# Side-chain edits at a minibinder's interface with a pentapeptide repeat protein

The binder covered a patch near the C-terminal end of the target sequence, where a short helix and its flanking loops presented hydrophobic side chains, exposed backbone and acidic groups. The target was a pentapeptide repeat-containing protein from Chloroflexota, possibly a single domain of it, and the binder was a helical minibinder of 63 residues.

Target sequence: MANQQPIDLLRQGVNAWNAWRQGNPGAGPDLNEADLSGVDLSGANLNRVNLSGTKMSGAILSKADLSWSSLVGADLSEANLRGANLSGADLSAANLTLADLSNADLSKAVLIDTNLIEADLSEANLTDADLTGAFLGQANFRGTLVTPEQLNKAKSPDDIP

Starting binder: MSEAEWYISLVRIMYDAAGEERPSEETLLEAYQAAKEKFGEGEEVSAEEFIEAMIEEIEEREQ

Computed backbone of the complex, before any changes:
Amino acid sequence: MANQQPIDLLRQGVNAWNAWRQGNPGAGPDLNEADLSGVDLSGANLNRVNLSGTKMSGAILSKADLSWSSLVGADLSEANLRGANLSGADLSAANLTLADLSNADLSKAVLIDTNLIEADLSEANLTDADLTGAFLGQANFRGTLVTPEQLNKAKSPDDIP
Amino acid sequence: MSEAEWYISLVRIMYDAAGEERPSEETLLEAYQAAKEKFGEGEEVSAEEFIEAMIEEIEEREQ
């Protein structure tokens, strides 16, 4: 590939990254443990990308496609994920404290042991998401598509005041 | 956390999800007790069934 460091391409901008993804549909970019803090990734095609352990605190990921990505243990605290596609993503043990997930598609996402304290989930779609062990304290659920059975698998909303 | 506190917390989230004002703590506790009486001791009841029963009781009181 012309760029040996996918992180550098992503940091050059979403348009370059998306063009590269389109030209390399079989590539499996591995951004494991990358530091992407403060990077504007709005609209980035991150479908099926390995983002495990990444530092994305405060990152701008609005309307990004993160479907079926691995975000295991990623730091997404205070990230802007408004309207992002996280369907099928593995967010196990991720830190989403104070993240803006309003209008995000989290259908079928794996949210096992995920920290969602003070996250904004307003209007988000949690259909078929697995909330086992998630921390939901003070999260905003206004208009969220979620079931009582899903919520019953989480930690108590009041366990972490 | 007690079973009552747990179910009360879940019902609060469901009211938030529906965009409705949360019931009072007194109303939530009474709804929990009514649902517990409806299903009887030892009966296996899904969280969804129990919460639906609580919500039905709350809405009946508001009619």

All structures and binding outcomes were computed, and none was measured. Each trial edited the best design so far, called the parent sequence, and was compared with it. Target residues are labelled as such below, and all others belong to the binder.

## Helix 1 and the start of helix 3

In the starting model, binder helix 1 stretched across the patch from target Pro157 to target Phe141, while the start of helix 3 met target Pro148 and Glu149.

Trial 1 combined Trp6→Asn with Asp16→Phe and was predicted to bind worse than the parent sequence. Trp6 had hydrogen-bonded to target Asn152 and lain along target Ala154 to Pro157, while Asp16 had rested against target Phe141. The variant could not be placed reliably on the target, so its contacts were unknown, and neither edit could be blamed alone.

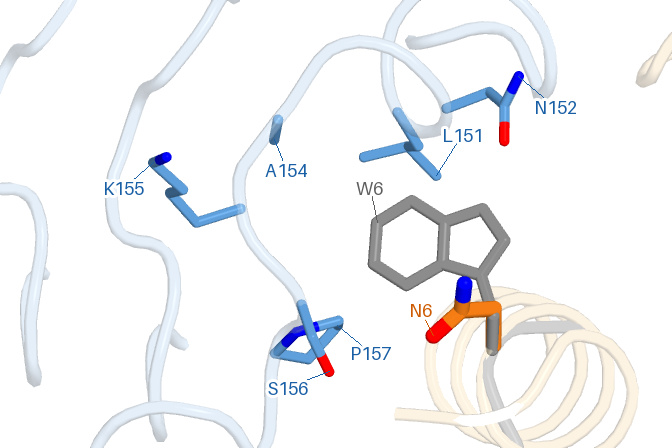
Trp6→Asn overlaid on the parent pose near target Asn152 and Pro157, with the old side chain gray, the new one orange and target residues blue. Only one of the repeated predictions is pictured each time, with dashes for its possible hydrogen bonds; the discussion ignores those that don't recur across predictions.

In trial 2, the Trp6→Lys variant, modelled in complex with the target, appeared to be a stronger binder. Lys6 kept a hydrogen bond to target Asn152 but gave up the indole's broad packing, and Met1 lost contact with target Ser156. A flexible polar side chain may have suited this site better than a bulky ring, although the contacts alone did not explain the gain. The edit was carried forward.

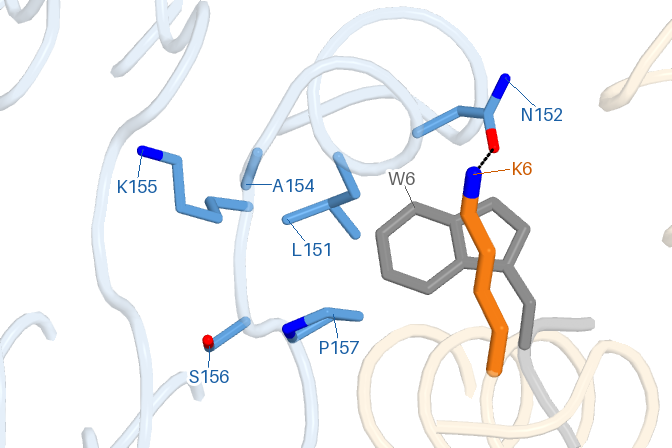
Trp6→Lys beside target Asn152 and the stretch from Ala154 to Pro157.

In trial 3, Glu20→Asp with Glu48→Ala was predicted to be binding-neutral. Loop position 20 lost a marginal contact with target Arg142. Glu48 had packed against target Pro148 and Glu149 and bonded to the latter's backbone, whereas Ala48 only grazed target Glu149. Met1 regained target Ser156. Relief of repulsion between the two glutamates may have offset the lost contacts. Neither edit was kept.

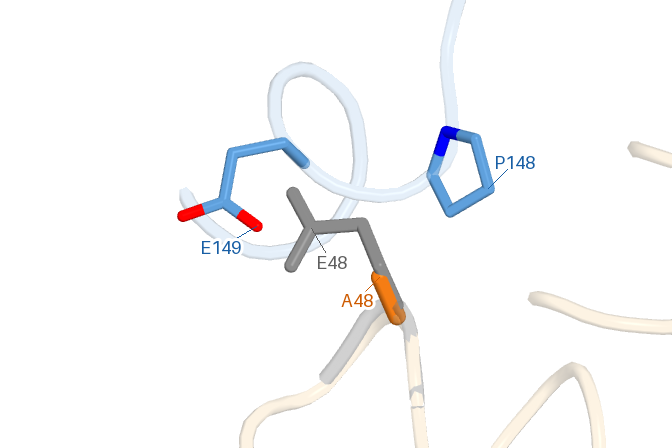
Glu48→Ala beside target Pro148 and Glu149.

For Leu10→Ile, in trial 4, the model expected binding to rise sharply. Leu10 had sat against target Leu151 and Asn152, and Ile10 reached target Pro148 as well. Lys6 gained a hydrogen bond to the backbone of target Ala154, while Glu48 stopped packing against target Glu149. Isoleucine branches closer to the backbone than leucine, a shape that probably fitted the target's short helix more closely. Ile10 entered the parent sequence.

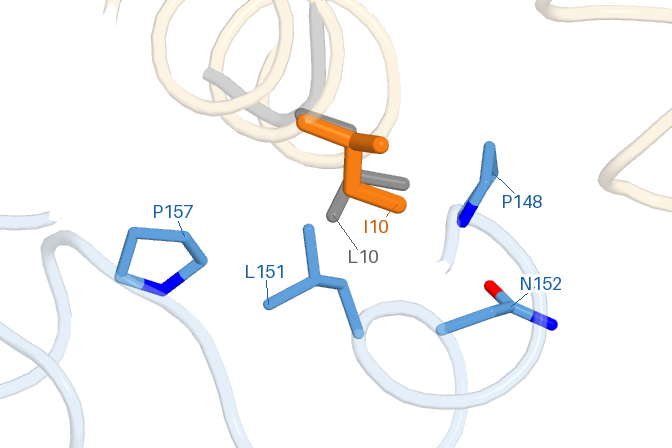
Leu10→Ile with target Pro148, Leu151 and Asn152.

Trial 5 paired Asp16→Pro with Glu48→Asp and was computed to be far worse than the parent sequence. Asp16 had contacted target Phe141 and shared a backbone hydrogen bond with target Gly143, while Glu48 had only brushed target Glu149. No dependable binding arrangement emerged for the variant. Proline lacks an amide hydrogen and may have distorted helix 1, but this trial did not separate the edits.

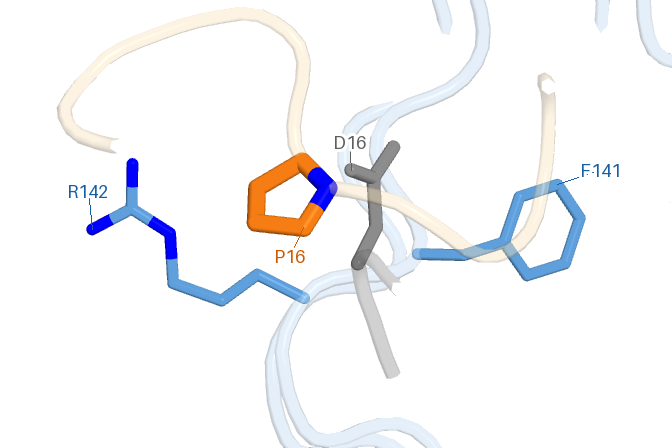
Asp16→Pro beside target Phe141 and Arg142.

## Along the contact face of helix 1

In trial 6, the modelled Lys6→Glu variant seemed a weaker binder. Lys6 had lain against target Asn152 and hydrogen-bonded to the backbone of target Asn152 and Ala154, whereas Glu6 made no lasting contact. A lysine ammonium group can donate hydrogen bonds to backbone carbonyls and a carboxylate cannot, which plausibly accounted for the loss.

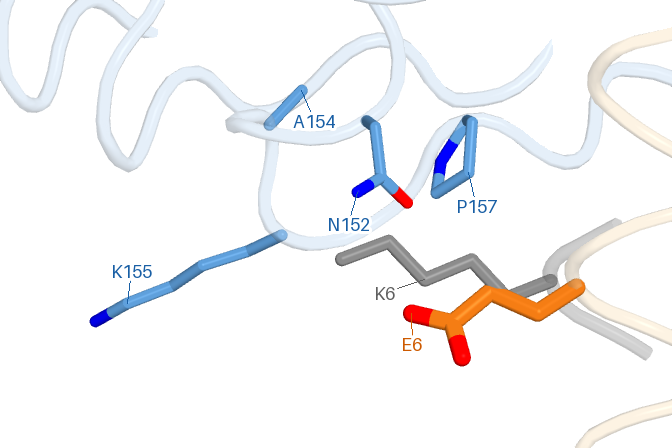
Lys6→Glu near target Asn152, Ala154 and Lys155.

In trial 7, Met14→Tyr was a large predicted loss for binding. Both side chains met target Pro148, but in the variant Asp16 no longer rested on target Phe141. The rigid ring may have fitted less easily than flexible methionine, shifting the end of helix 1.

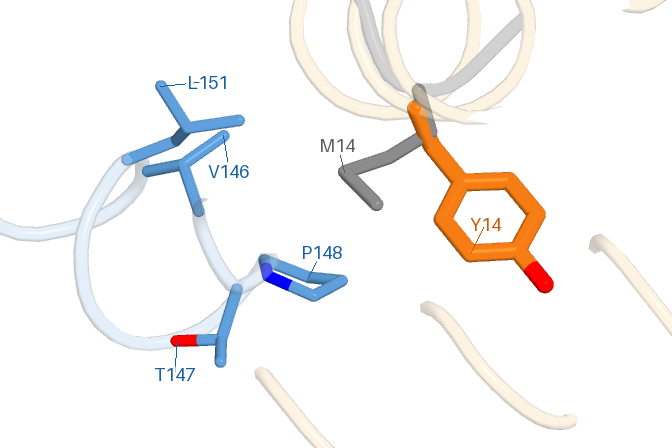
Met14→Tyr with target Val146, Pro148 and Leu151.

For Ser9→Tyr, in trial 8, binding was expected to hold. Tyr9 preserved the packing against target Pro157 and exchanged serine's hydrogen bond to target Asp158 for one to the backbone of target Leu136. The site apparently had room for a ring, with one polar contact standing in for another. The parent sequence kept Ser9.

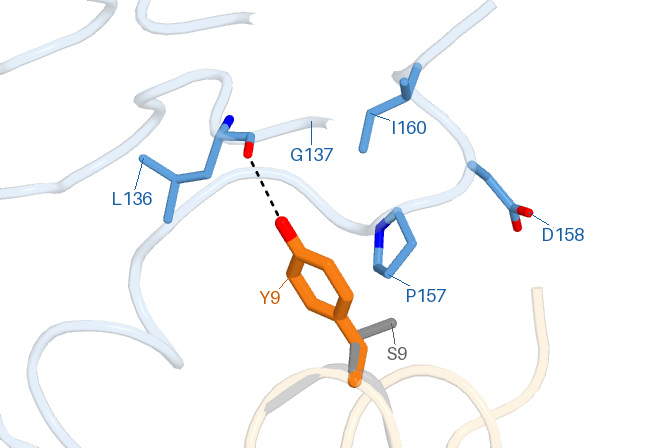
Ser9→Tyr among target Leu136, Pro157 and Asp158.

Trial 9 introduced Lys6→Asn and Ala17→Asn, and predicted binding was far worse than for the parent sequence. Lys6 had bonded to the target backbone, and the backbone of Ala17 had paired with that of target Phe141 and Gly143. The variant's position was too uncertain to assign contacts. Asparagine may have been too short at position 6, too bulky at position 17, or both.

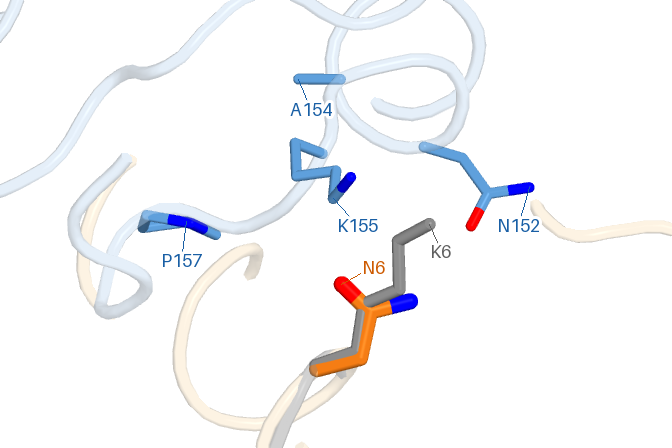
Lys6→Asn overlaid on the parent pose near target Asn152 and Ala154.

In trial 10, the variant carrying Lys6→Ala and Ile51→Ala appeared a much weaker binder when modelled with the target. The edits removed both the amine that had bonded to target Asn152 and Ala154 and the helix 3 bulk that had covered target Pro148. No reliable complex was obtained. Trimming contacts on two helices at once probably left too little support, though each edit's share was unknown.

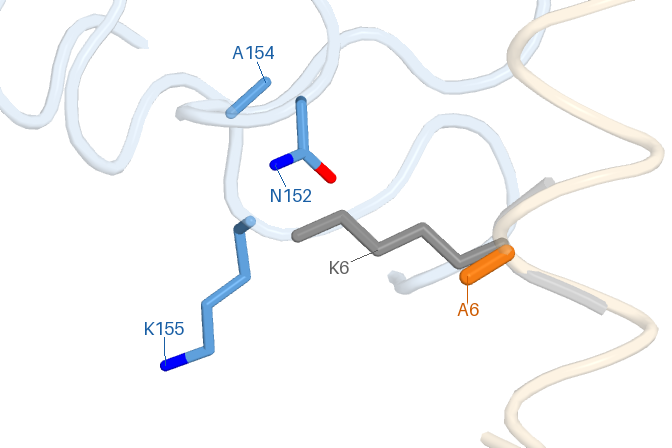
Lys6→Ala overlaid on the parent pose near target Asn152, Ala154 and Lys155.

In trial 11, Ala17→Gln was a large computed loss for binding. Gln17 retained the backbone hydrogen bonds with target Phe141 and Gly143 and added bonds to the backbone of target Thr144 and Val146. However, Asp16 lost its contacts with target Phe141 and Gly143, and Ile51 left target Pro148. Accommodating the longer side chain seemingly displaced the binder, costing more than the new bonds supplied.

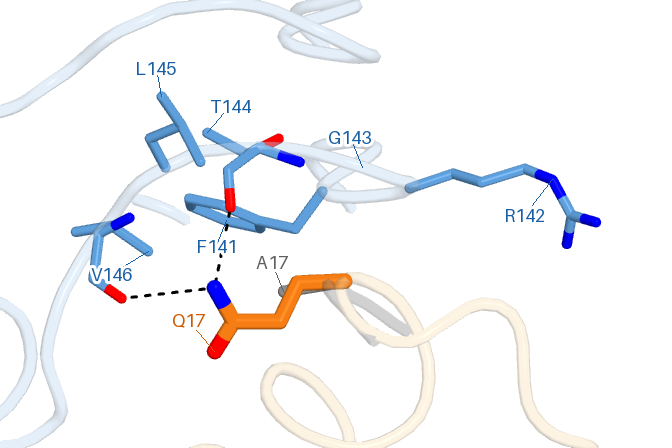
Ala17→Gln beside the target loop from Phe141 to Val146.

For Arg12→Ile with Asp16→Thr, in trial 12, the model expected binding to stay about level. Position 12 lost its salt bridge with target Asp158. Thr16 packed against target Phe141 and Arg142 without the former backbone bond to target Gly143, and Ala17 lost its bond to target Phe141. Either these polar contacts contributed little or the new packing compensated for them. The edits were not retained.

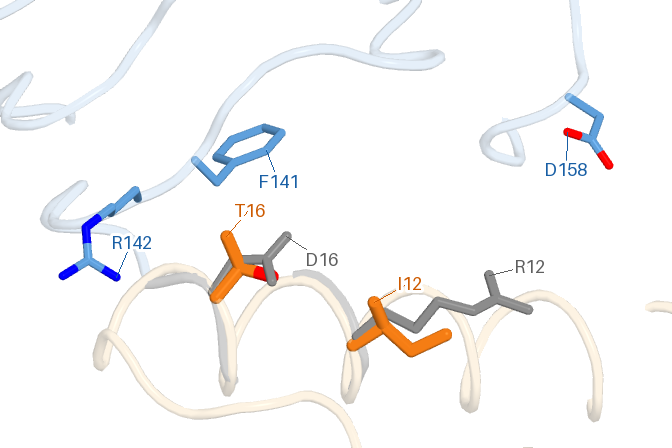
Arg12→Ile and Asp16→Thr with target Phe141, Arg142 and Asp158.

Trial 13, Lys6→Thr, was predicted to bind worse than the parent sequence. Thr6 made only glancing contact with target Asn152, and lysine's hydrogen bonds to the target backbone disappeared. Threonine can donate a hydrogen bond, but it was probably too short to do so here.

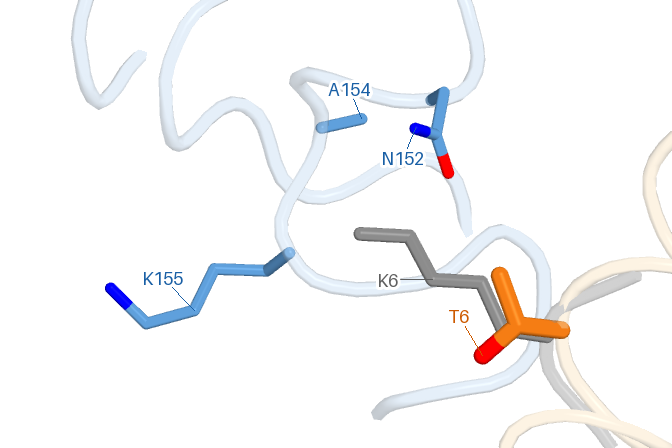
Lys6→Thr near target Asn152, Ala154 and Lys155.

## Helix 3 and the middle of helix 1

In trial 14, the variant with Glu48→Asp and Ile51→Thr, modelled on the target, seemed a stronger binder. Thr51 stayed against target Pro148. Where Glu48 had scarcely reached target Glu149, Asp48 packed against it and formed hydrogen bonds involving each residue's backbone, despite their like charges. Ser46 and the backbone of Ala47 also bonded to target Glu149, and Ala47 gained contact with target Pro148. The smaller side chains may have let the start of helix 3, with its free amide groups, settle against the target carboxylate. Both edits were carried forward, with the credit undivided.

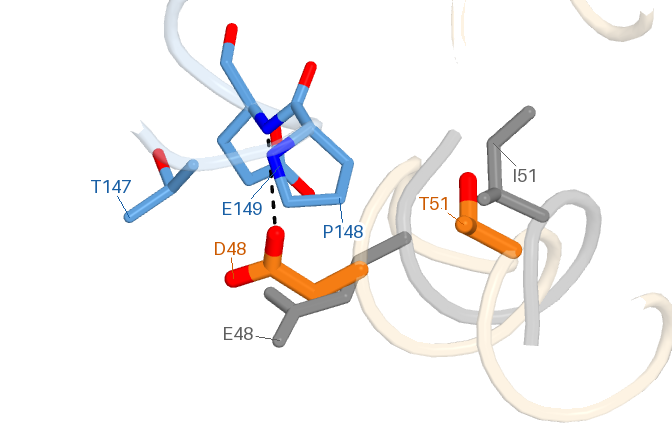
Glu48→Asp and Ile51→Thr beside target Thr147, Pro148 and Glu149.

In trial 15, Val11→Ala with Arg12→Lys was a predicted gain for binding. Neither helix 1 position touched the target consistently, in this parent sequence or in the variant, and the backbone of Asp48 lost its hydrogen bond to target Glu149. The contacts therefore did not explain the result. Alanine favors helices more than valine does, which offered a possible but untested explanation. Both edits were kept.

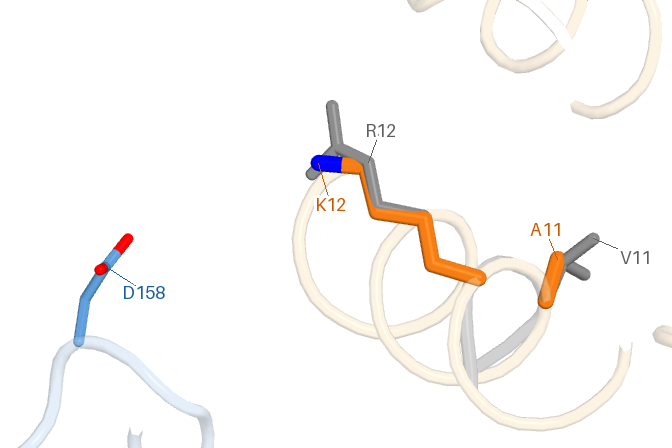
Val11→Ala and Arg12→Lys, shown with target Asp158.

For Met14→Val with Thr51→Tyr, in trial 16, the model expected binding to fall steeply. Met14 had contacted target Val146 and Pro148, whereas Val14 reached only the proline, which Tyr51 touched as Thr51 had. Ala17 lost its backbone bond to target Phe141, while Met1 gained contact with target Pro157. Shorter reach at position 14, crowding at position 51, or both could have been responsible.

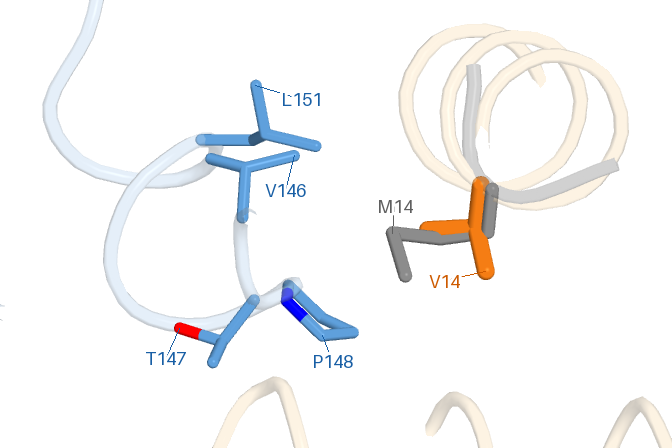
Met14→Val with target Val146, Pro148 and Leu151.

## The whole interface

The best design came from trial 15 and carried Trp6→Lys, Leu10→Ile, Val11→Ala, Arg12→Lys, Glu48→Asp and Ile51→Thr. Its interface was modelled with confidence, and it was predicted to bind far better than the starting design.

Final binder: MSEAEKYISIAKIMYDAAGEERPSEETLLEAYQAAKEKFGEGEEVSADEFTEAMIEEIEEREQ

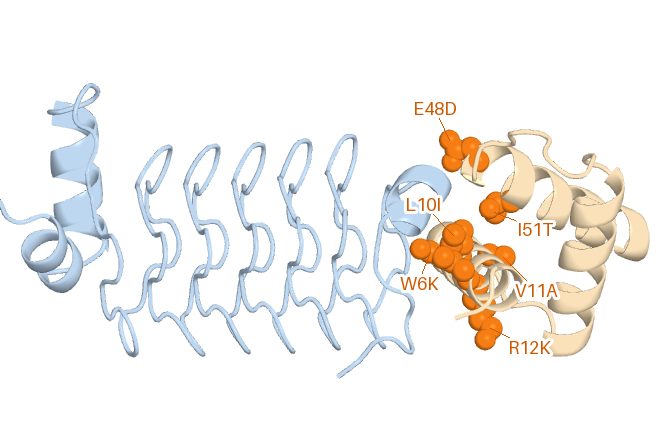
The final complex, with the target pale blue, the binder pale orange and side chains that differ from the start as orange spheres.

The predictions favored an aliphatic core on helix 1, with Ile10, Ile13 and Met14 covering target Phe141, Val146, Pro148 and Leu151. Isoleucine at position 10 gave the largest gain from a single edit. On one side of this core, the models preferred a long, flexible hydrogen-bond donor, Lys6, reaching the backbone of target Asn152. On the other, they preferred small Ala17, its backbone paired with target Phe141 and Gly143. On helix 3, the compact pair Asp48 and Thr51 suited target Pro148 and Glu149. Ala11 and Lys12 helped jointly without steady contact, and position 9 accepted either serine or tyrosine.

The predictions disfavored glutamate, threonine or tryptophan in place of Lys6, tyrosine at position 14 and glutamine at position 17. Proline at 16, asparagine at 17, valine at 14 and alanine or tyrosine at 51 were also suspect, though tested only in pairs. Overall, the models favored side chains that left both helices seated over those that added hydrogen bonds at the expense of existing contacts.